# Substitutions in a minibinder against Rpo11

An exposed, largely hydrophobic helical surface poses a chemical problem: a binder has to cover the nonpolar side chains while accommodating the polar ones scattered among them. Here that surface belonged to Rpo11, a subunit of DNA-directed RNA polymerase, and the starting design was a helical minibinder of 91 residues.

Target sequence: MNRTMNIEIIKSDKNEMELKLDNLTIAEILRVYLNNQGIKFAAWRKEHPDKPIIFRVESSGKTVKKAINEAINLMKKDCDSLLKVLK

Starting design: SELSLEDFLFLYDALNLKTPEDLKEFAKKYGGSPEEVFAIKAAAFKATRNREIFEDAKKQFRKIVKEAGLKEEEKKLEKLFDKVEKEVEKQ

Modelled complex:
């Protein structure tokens, strides 16, 4: 069973990052949350079904790392709101 | 400012979760619950409006809940499925 997280940072700079991802849902989530926050550029491509997704982020002002952390925190906030519905 | 890999890994593993064995490993690794996994998948559906993601998540989660014998959670989860679907359809 393949359990290891398959996120590989290919490039990392202050305002630029490329990631390899193995899950389309995660790529689409990250794209949506980043673009809703007004990121300069966030998109992914999957050239072959057998190969990882390449996700590219470019930022201005804030760093890419900060932008990704903010996107993750917003998703966690949305998840917490849904958890309240279950309780 | 450091990238928060722990939070990213938590979300990543929840979204990749497909089997009851995955649920056991998720709980061991993060202390996470089936409800958290479903909430993460439902948030993904709301954010992406990708019905394939949601239908797959519902199918897999119903299987996990039944195999784990979580009948009361099953009822709560079906109500949440309906609420999330209605919210997305209104948008």
């Amino acid at each position: 069973m393949n359990r290891t997280m398959n996120i590989e940072i290919i490039k990392s700079d202050k305002n630029e990052m490329e990631l390899k991802l193995d899950n389309l849902t995660i790529a689409e989530i990250l794209r949506v949350y980043l673009n809703n926050q007004g990121i300069k550029f966030a998109a992914w491509r999957k050239e072959h079904p057998d190969k990882p997704i390449i996700f590219r982020v470019e930022s201005s002002g804030k760093t890419v790392k900060k932008a990704i952390n903010e996107a993750i925190n917003l998703m966690k906030k949305d998840c917490d709101s849904l958890l309240k519905v279950l309780k | 400012s450091e990238l928060s890999l722990e939070d990213f890994l938590f979300l990543y593993d929840a979204l990749n979760l497909k089997t009851p064995e995955d649920l056991k490993e998720f709980a061991k690794k993060y202390g996470g619950s089936p409800e958290e996994v479903f909430a993460i998948k439902a948030a993904a559906f709301k954010a992406t409006r990708n019905r394939e993601i949601f239908e797959d998540a519902k199918k897999q989660f119903r299987k996990i809940v039944k195999e784990a014998g979580l009948k009361e959670e099953e009822k709560k989860l079906e109500k949440l499925f309906d609420k999330v679907e209605k919210e997305v359809e209104k948008q």

All structures and outcomes here were computed, and none was tested experimentally. Each design was made from, and compared with, the best one so far, called the incumbent.

## S to L at position 4, E to Q at position 21, E to R at position 36

With these substitutions, the binder was predicted to bind more weakly, so the starting design stayed. Binder loop residue S4 had made a backbone hydrogen bond to target N69, whereas L4 only packed against it. On helix 3, R36 kept little of E36's contact with target L83, and position 21 made no lasting contact in either form. Either lost interaction could have contributed.

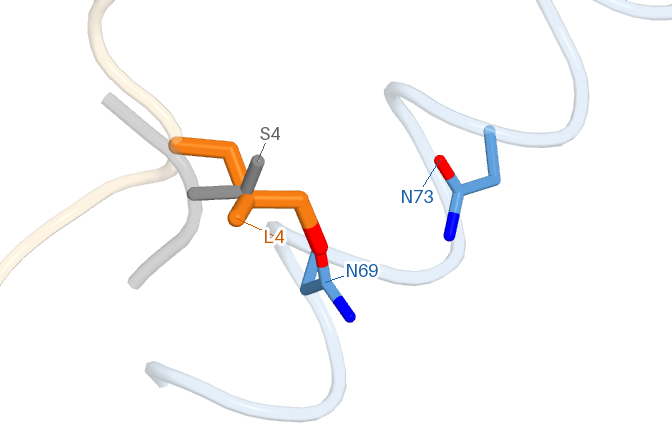
S to L at position 4 beside target N69 and N73, with the old side chain gray, the new one orange and target residues blue. Throughout, dashed lines are the polar contacts of just the one model drawn; the text counts only contacts that most of the models share.

## T to K at position 48

On this prediction, K48 made binding much weaker. Binder T48, on helix 3, had rested against target E28 and I29, but the variant could not be placed reliably. Pairing lysine with glutamate might look attractive, yet the site may have needed a compact residue.

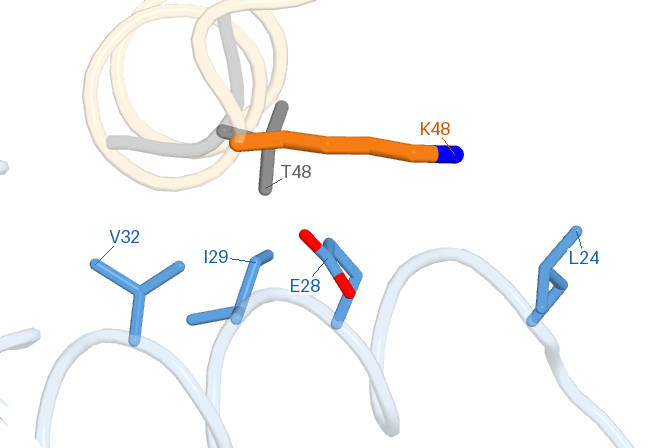
T to K at position 48, with target E28, I29 and V32.

## L to K at position 11, A to K at position 42, A to Y at position 43

This variant was expected to bind far less strongly, and its binding arrangement was uncertain. Binder L11, on helix 1, had packed against target M75. On helix 3, A42 had grazed target L82, and A43 target C79 and L82. Charges or a bulky ring may have fitted these nonpolar surroundings poorly, though their effects could not be separated.

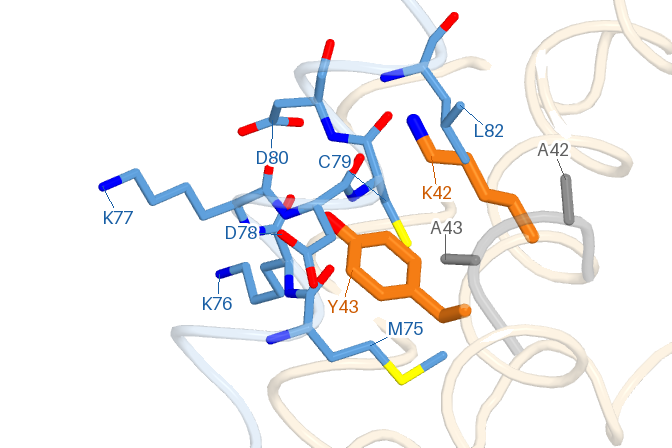
A to Y at position 43 and A to K at position 42, laid onto the earlier pose, near target C79 and L82.

## K to L at position 46

The predicted change with L46 was a large decrease in binding, with no dependable placement on the target. Binder K46, on helix 3, had made no consistent target contact, so the contacts did not explain this loss.

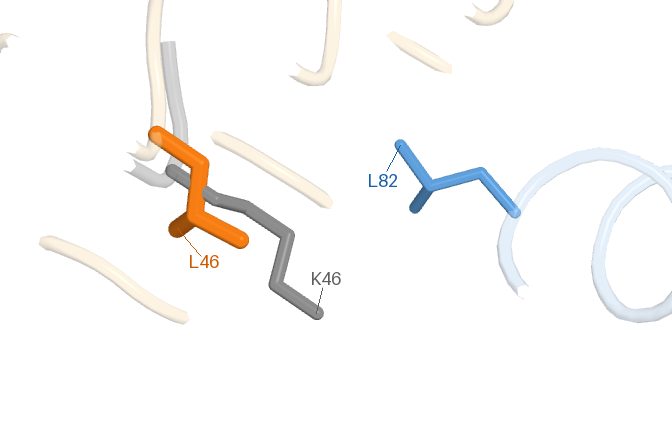
K to L at position 46, with target L82.

## L to M at position 77

In the model, the M77 design roughly matched the incumbent and was not kept. Both side chains reached from binder helix 5 to target L86, suggesting that either nonpolar residue would serve.

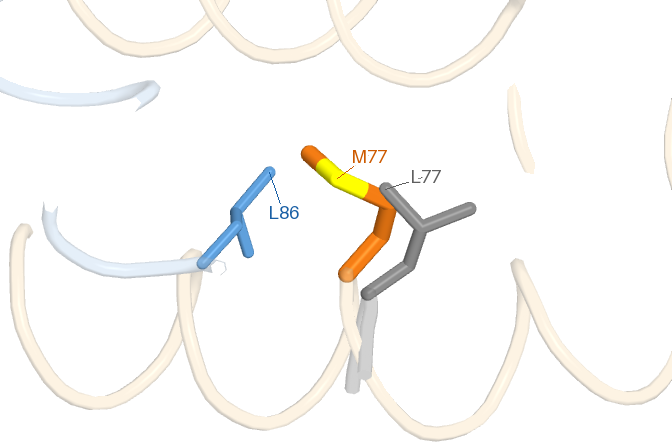
L to M at position 77, with target L86.

## F to Q at position 8, V to A at position 84

I read this pair as a large loss for predicted binding, and the complex became uncertain. Binder F8, on helix 1, had nestled among target I7, I26 and I72, while V84, on helix 5, only brushed target L82. Putting a polar amide among isoleucines was the likelier cause, although it was not tested alone.

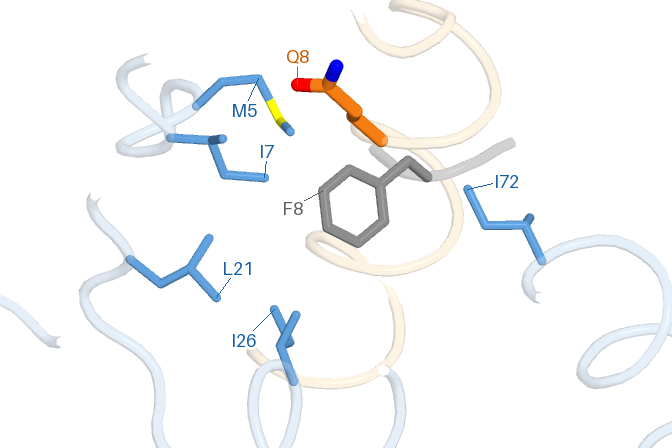
F to Q at position 8, with target I7, I26 and I72.

## L to H at position 80

Once H80 was introduced, the binder was predicted to bind more tightly, and this design became the incumbent. Like the leucine, H80 packed from helix 5 against target L86, but it also hydrogen-bonded to that residue's backbone. Binder F38 and V84 gained contact with target L86, and binder A39 with target L82. The benefit may have come from this broader settling as well as the new bond.

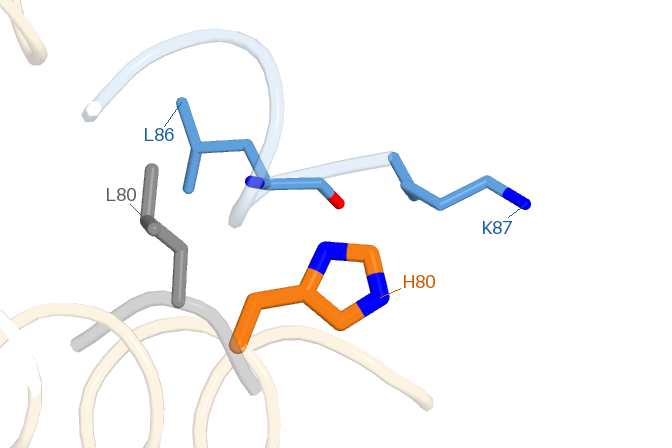
L to H at position 80, with the old binder laid onto the new pose, beside target L86 and K87.

## F to G at position 38

G38 was computed to weaken binding greatly, and it left no trustworthy pose. Binder F38, on helix 3, had lain against target L86. Glycine removed that ring and may also have loosened the helix.

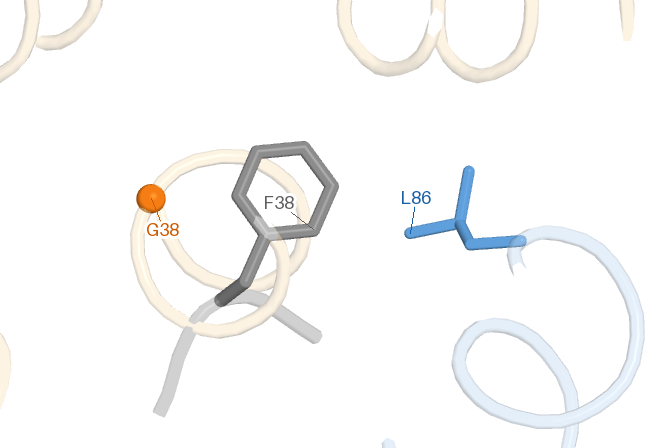
F to G at position 38, with target L86.

## T to Y at position 48, E to F at position 87

The doubly aromatic variant was predicted to bind much less strongly, and its position was unresolved. Binder T48 had contacted target E28, while E87, on helix 5, lay against target L82 and V85. Tyrosine, like lysine earlier, may have been too large at position 48, but F87 could also have contributed.

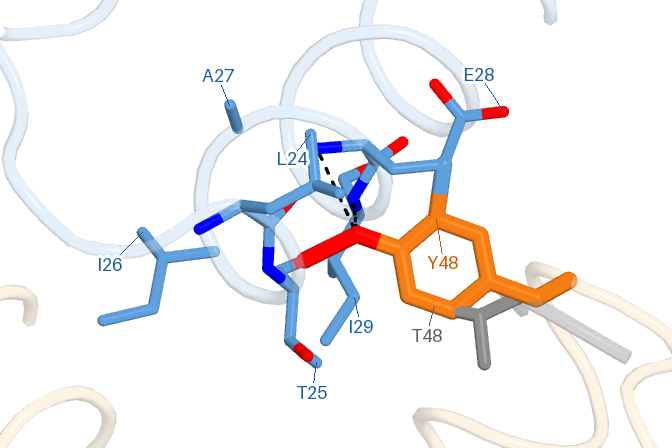
T to Y at position 48, with target T25, E28 and I29.

## V to P at position 84

The computed effect of P84 was a steep decrease in binding, without a credible complex. Binder V84 had packed against target L86. Proline lacks the backbone NH needed for helical hydrogen bonding, so it plausibly distorted helix 5.

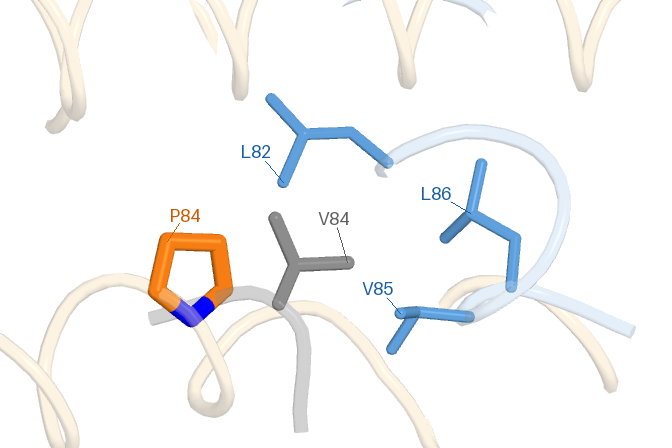
V to P at position 84, laid onto the earlier pose, near target L82, V85 and L86.

## L to Y at position 11, A to E at position 42

Against this design, the incumbent was predicted to be by far the better binder. Binder L11 had met target M75 and A42 had skimmed target L82, but the variant had no reliable placement. Extra bulk or charge may again have been unwelcome, though these positions had once more changed together.

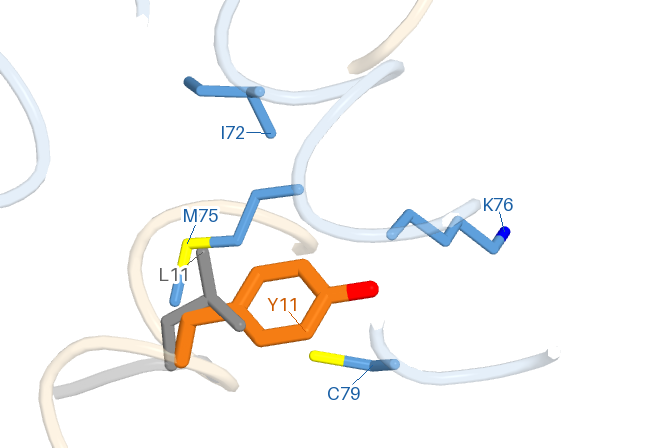
L to Y at position 11, with target I72, M75 and C79.

## A to V at position 39, A to M at position 43

I read this pair as a large gain for predicted binding, and both substitutions were carried forward. On binder helix 3, V39 kept the alanine's contacts with target L82 and L83 and added target C79. M43 extended beyond target C79 to I29 and Y33, and binder A47 gained contact with target I29.

Together they probably filled space the alanines had left empty. Flexible methionine may have fitted where the rigid tyrosine tried earlier could not, although neither was tested alone.

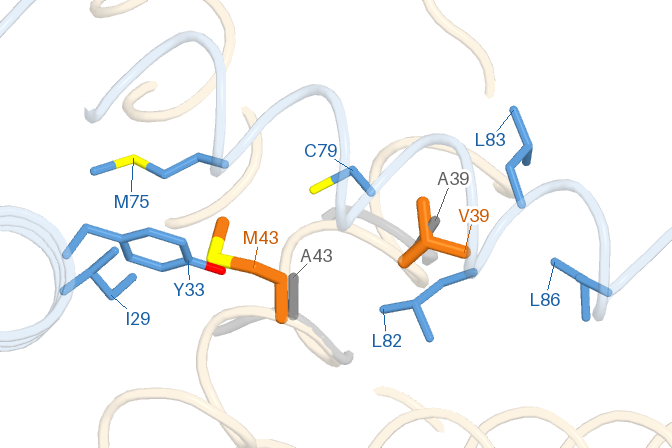
A to M at position 43 and A to V at position 39, with target I29, Y33, C79, L82 and L83.

## Y to F at position 12, A to G at position 42

With F12 and G42 in place, the modelled binder became much weaker. On helix 1, F12 still packed against target N23 and I26 and added target N6, but lacked the hydroxyl that had bonded to target D22. G42 remained marginal to target L82 and may have destabilized helix 3.

Elsewhere, binder K83 gained contact with target V85, while binder F38's packing and H80's hydrogen bond with target L86 disappeared. The lost bond to target D22 was therefore only one candidate explanation.

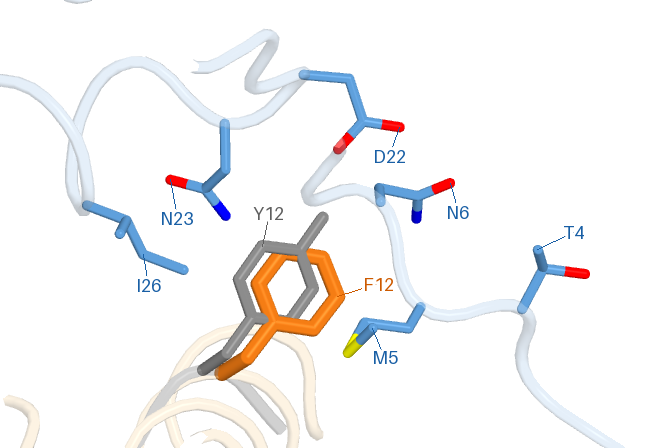
Y to F at position 12, with target N6, D22, N23 and I26.

## H to N at position 80

On this prediction, N80 made little difference to binding, and H80 stayed. Asparagine packed against target L86 without the backbone hydrogen bond, suggesting that the bond was dispensable in this incumbent.

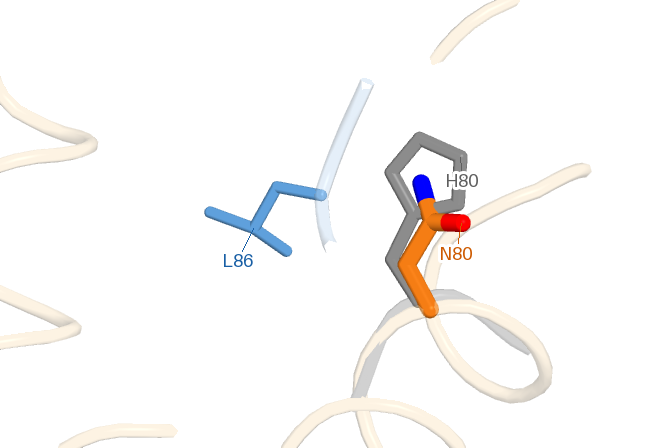
H to N at position 80, with target L86.

## L to I at position 11, Y to N at position 12, L to V at position 77

This variant was predicted to bind more strongly, and it became the incumbent. Binder I11 kept target M75 and added target I26. N12 packed against target I7 and I26 and, unlike phenylalanine, preserved a hydrogen bond to target D22. Position 77 had no persistent contact before or after.

Binder L9 gained target I7, N16 gained target N23, and L15 shifted from target I29 to T25. Binder F38's packing and H80's hydrogen bond with target L86 were lost. A better fit of helix 1 may have outweighed those losses, but no single substitution could take the credit.

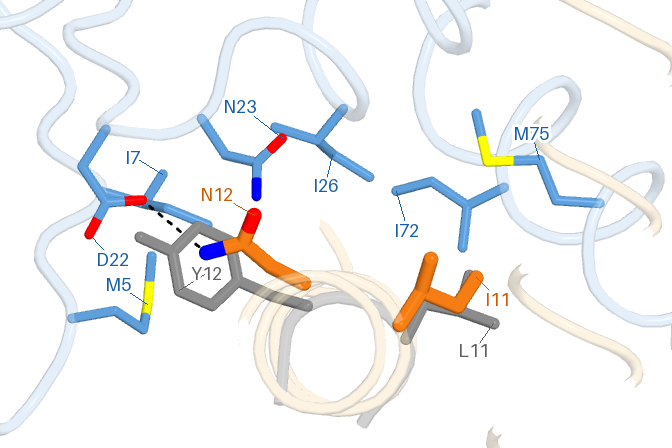
Y to N at position 12 and L to I at position 11, with target I7, D22, I26 and M75.

## D to E at position 13, E to Q at position 35

The predicted change in binding was essentially none, so neither substitution was kept. On binder helix 1, E13 formed a hydrogen bond to target N6 that D13 had not, while Q35, on helix 3, retained the contact with target L86. Binder F8 gained target M75, but N12 lost target I7 and I40 lost target C79. These changes may have cancelled out.

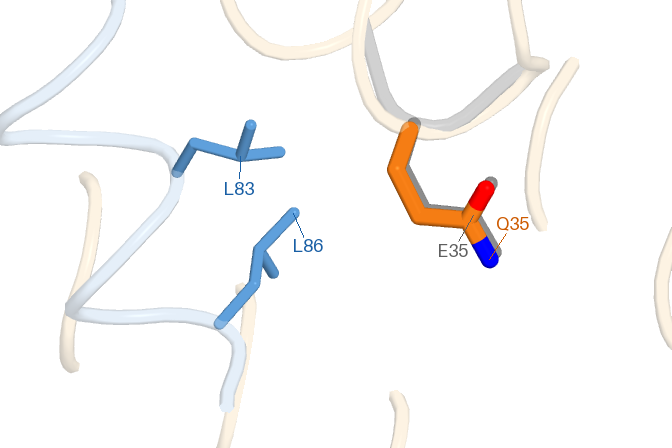
E to Q at position 35, with target L83 and L86.

## E to Q at position 2, F to H at position 38, A to L at position 47

The incumbent was predicted to far outperform this design, whose docking was uncertain. Binder loop residue E2 had made a backbone hydrogen bond to target N69, F38 had only grazed target L86, and A47 had sat against target I29 and V32. Leucine may have crowded that site on helix 3, though the other substitutions could have mattered too.

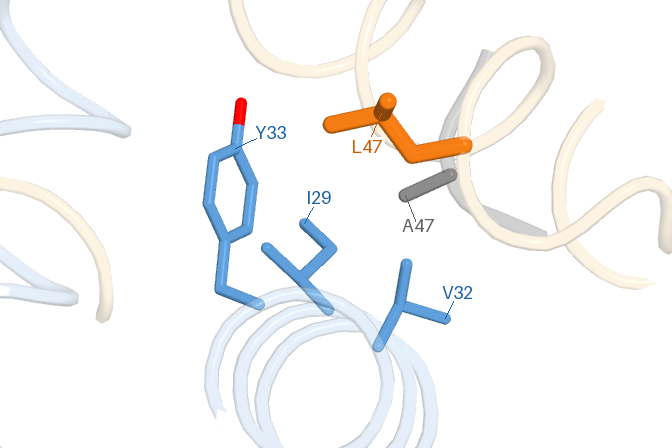
A to L at position 47, with target I29, V32 and Y33.

## V to G at position 39, E to L at position 87

I read this pair as a large loss for predicted binding, and it was not kept. Binder V39 had packed against target C79, L82 and L83, whereas G39 scarcely reached the first two. L87 retained the contacts with target L82 and V85.

Binder E35, F38 and A42 gained packing around target L82, L83 and L86, while N16, V84 and V88 lost contacts. Emptying position 39 was the more plausible cause, though it was not isolated.

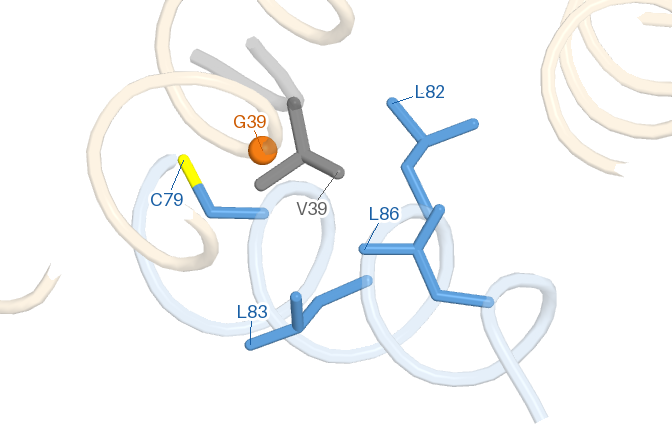
V to G at position 39, with target C79, L82 and L83.

## The final design and what the target favored

The best design differed from the start by I11, N12, V39, M43, V77 and H80. Its interface was modelled with confidence, and it was predicted to bind far more strongly than the starting design.

Final design: SELSLEDFLFINDALNLKTPEDLKEFAKKYGGSPEEVFVIKAMAFKATRNREIFEDAKKQFRKIVKEAGLKEEEKKVEKHFDKVEKEVEKQ

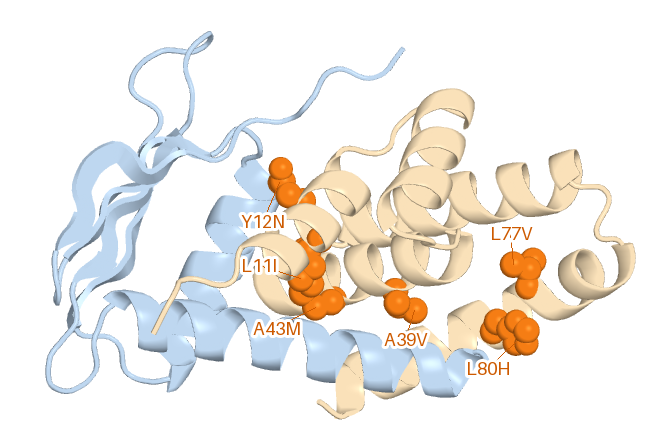
The final complex, with the target pale blue, the binder pale orange and the side chains that differ from the start as orange spheres.

The predictions favored nonpolar packing, chiefly from two binder helices. On helix 1, aromatic F8 and aliphatic I11 and L15 covered the region around target I7, I26, I72 and M75. On helix 3, medium-sized V39 and flexible M43 spanned target I29, Y33, C79, L82 and L83, with compact residues at binder positions 47 and 48. Helix 5 also covered target L82, V85 and L86, where histidine or asparagine served at binder position 80.

The favored polar contacts included a hydrogen-bond donor at binder position 12 for target D22, binder N16 for target N23, and the binder's opening loop backbone for target N69. In the final model, binder D7 formed a salt bridge with target K76, and binder K46 with target D78.

The predictions argued against glycine or proline in these helices and against leucine at binder position 46 or lysine at 48. With less certainty, because the substitutions came in groups, they also disfavored a polar residue at position 8, charge at 11 or 42, and bulky rings at 11, 43 or 48.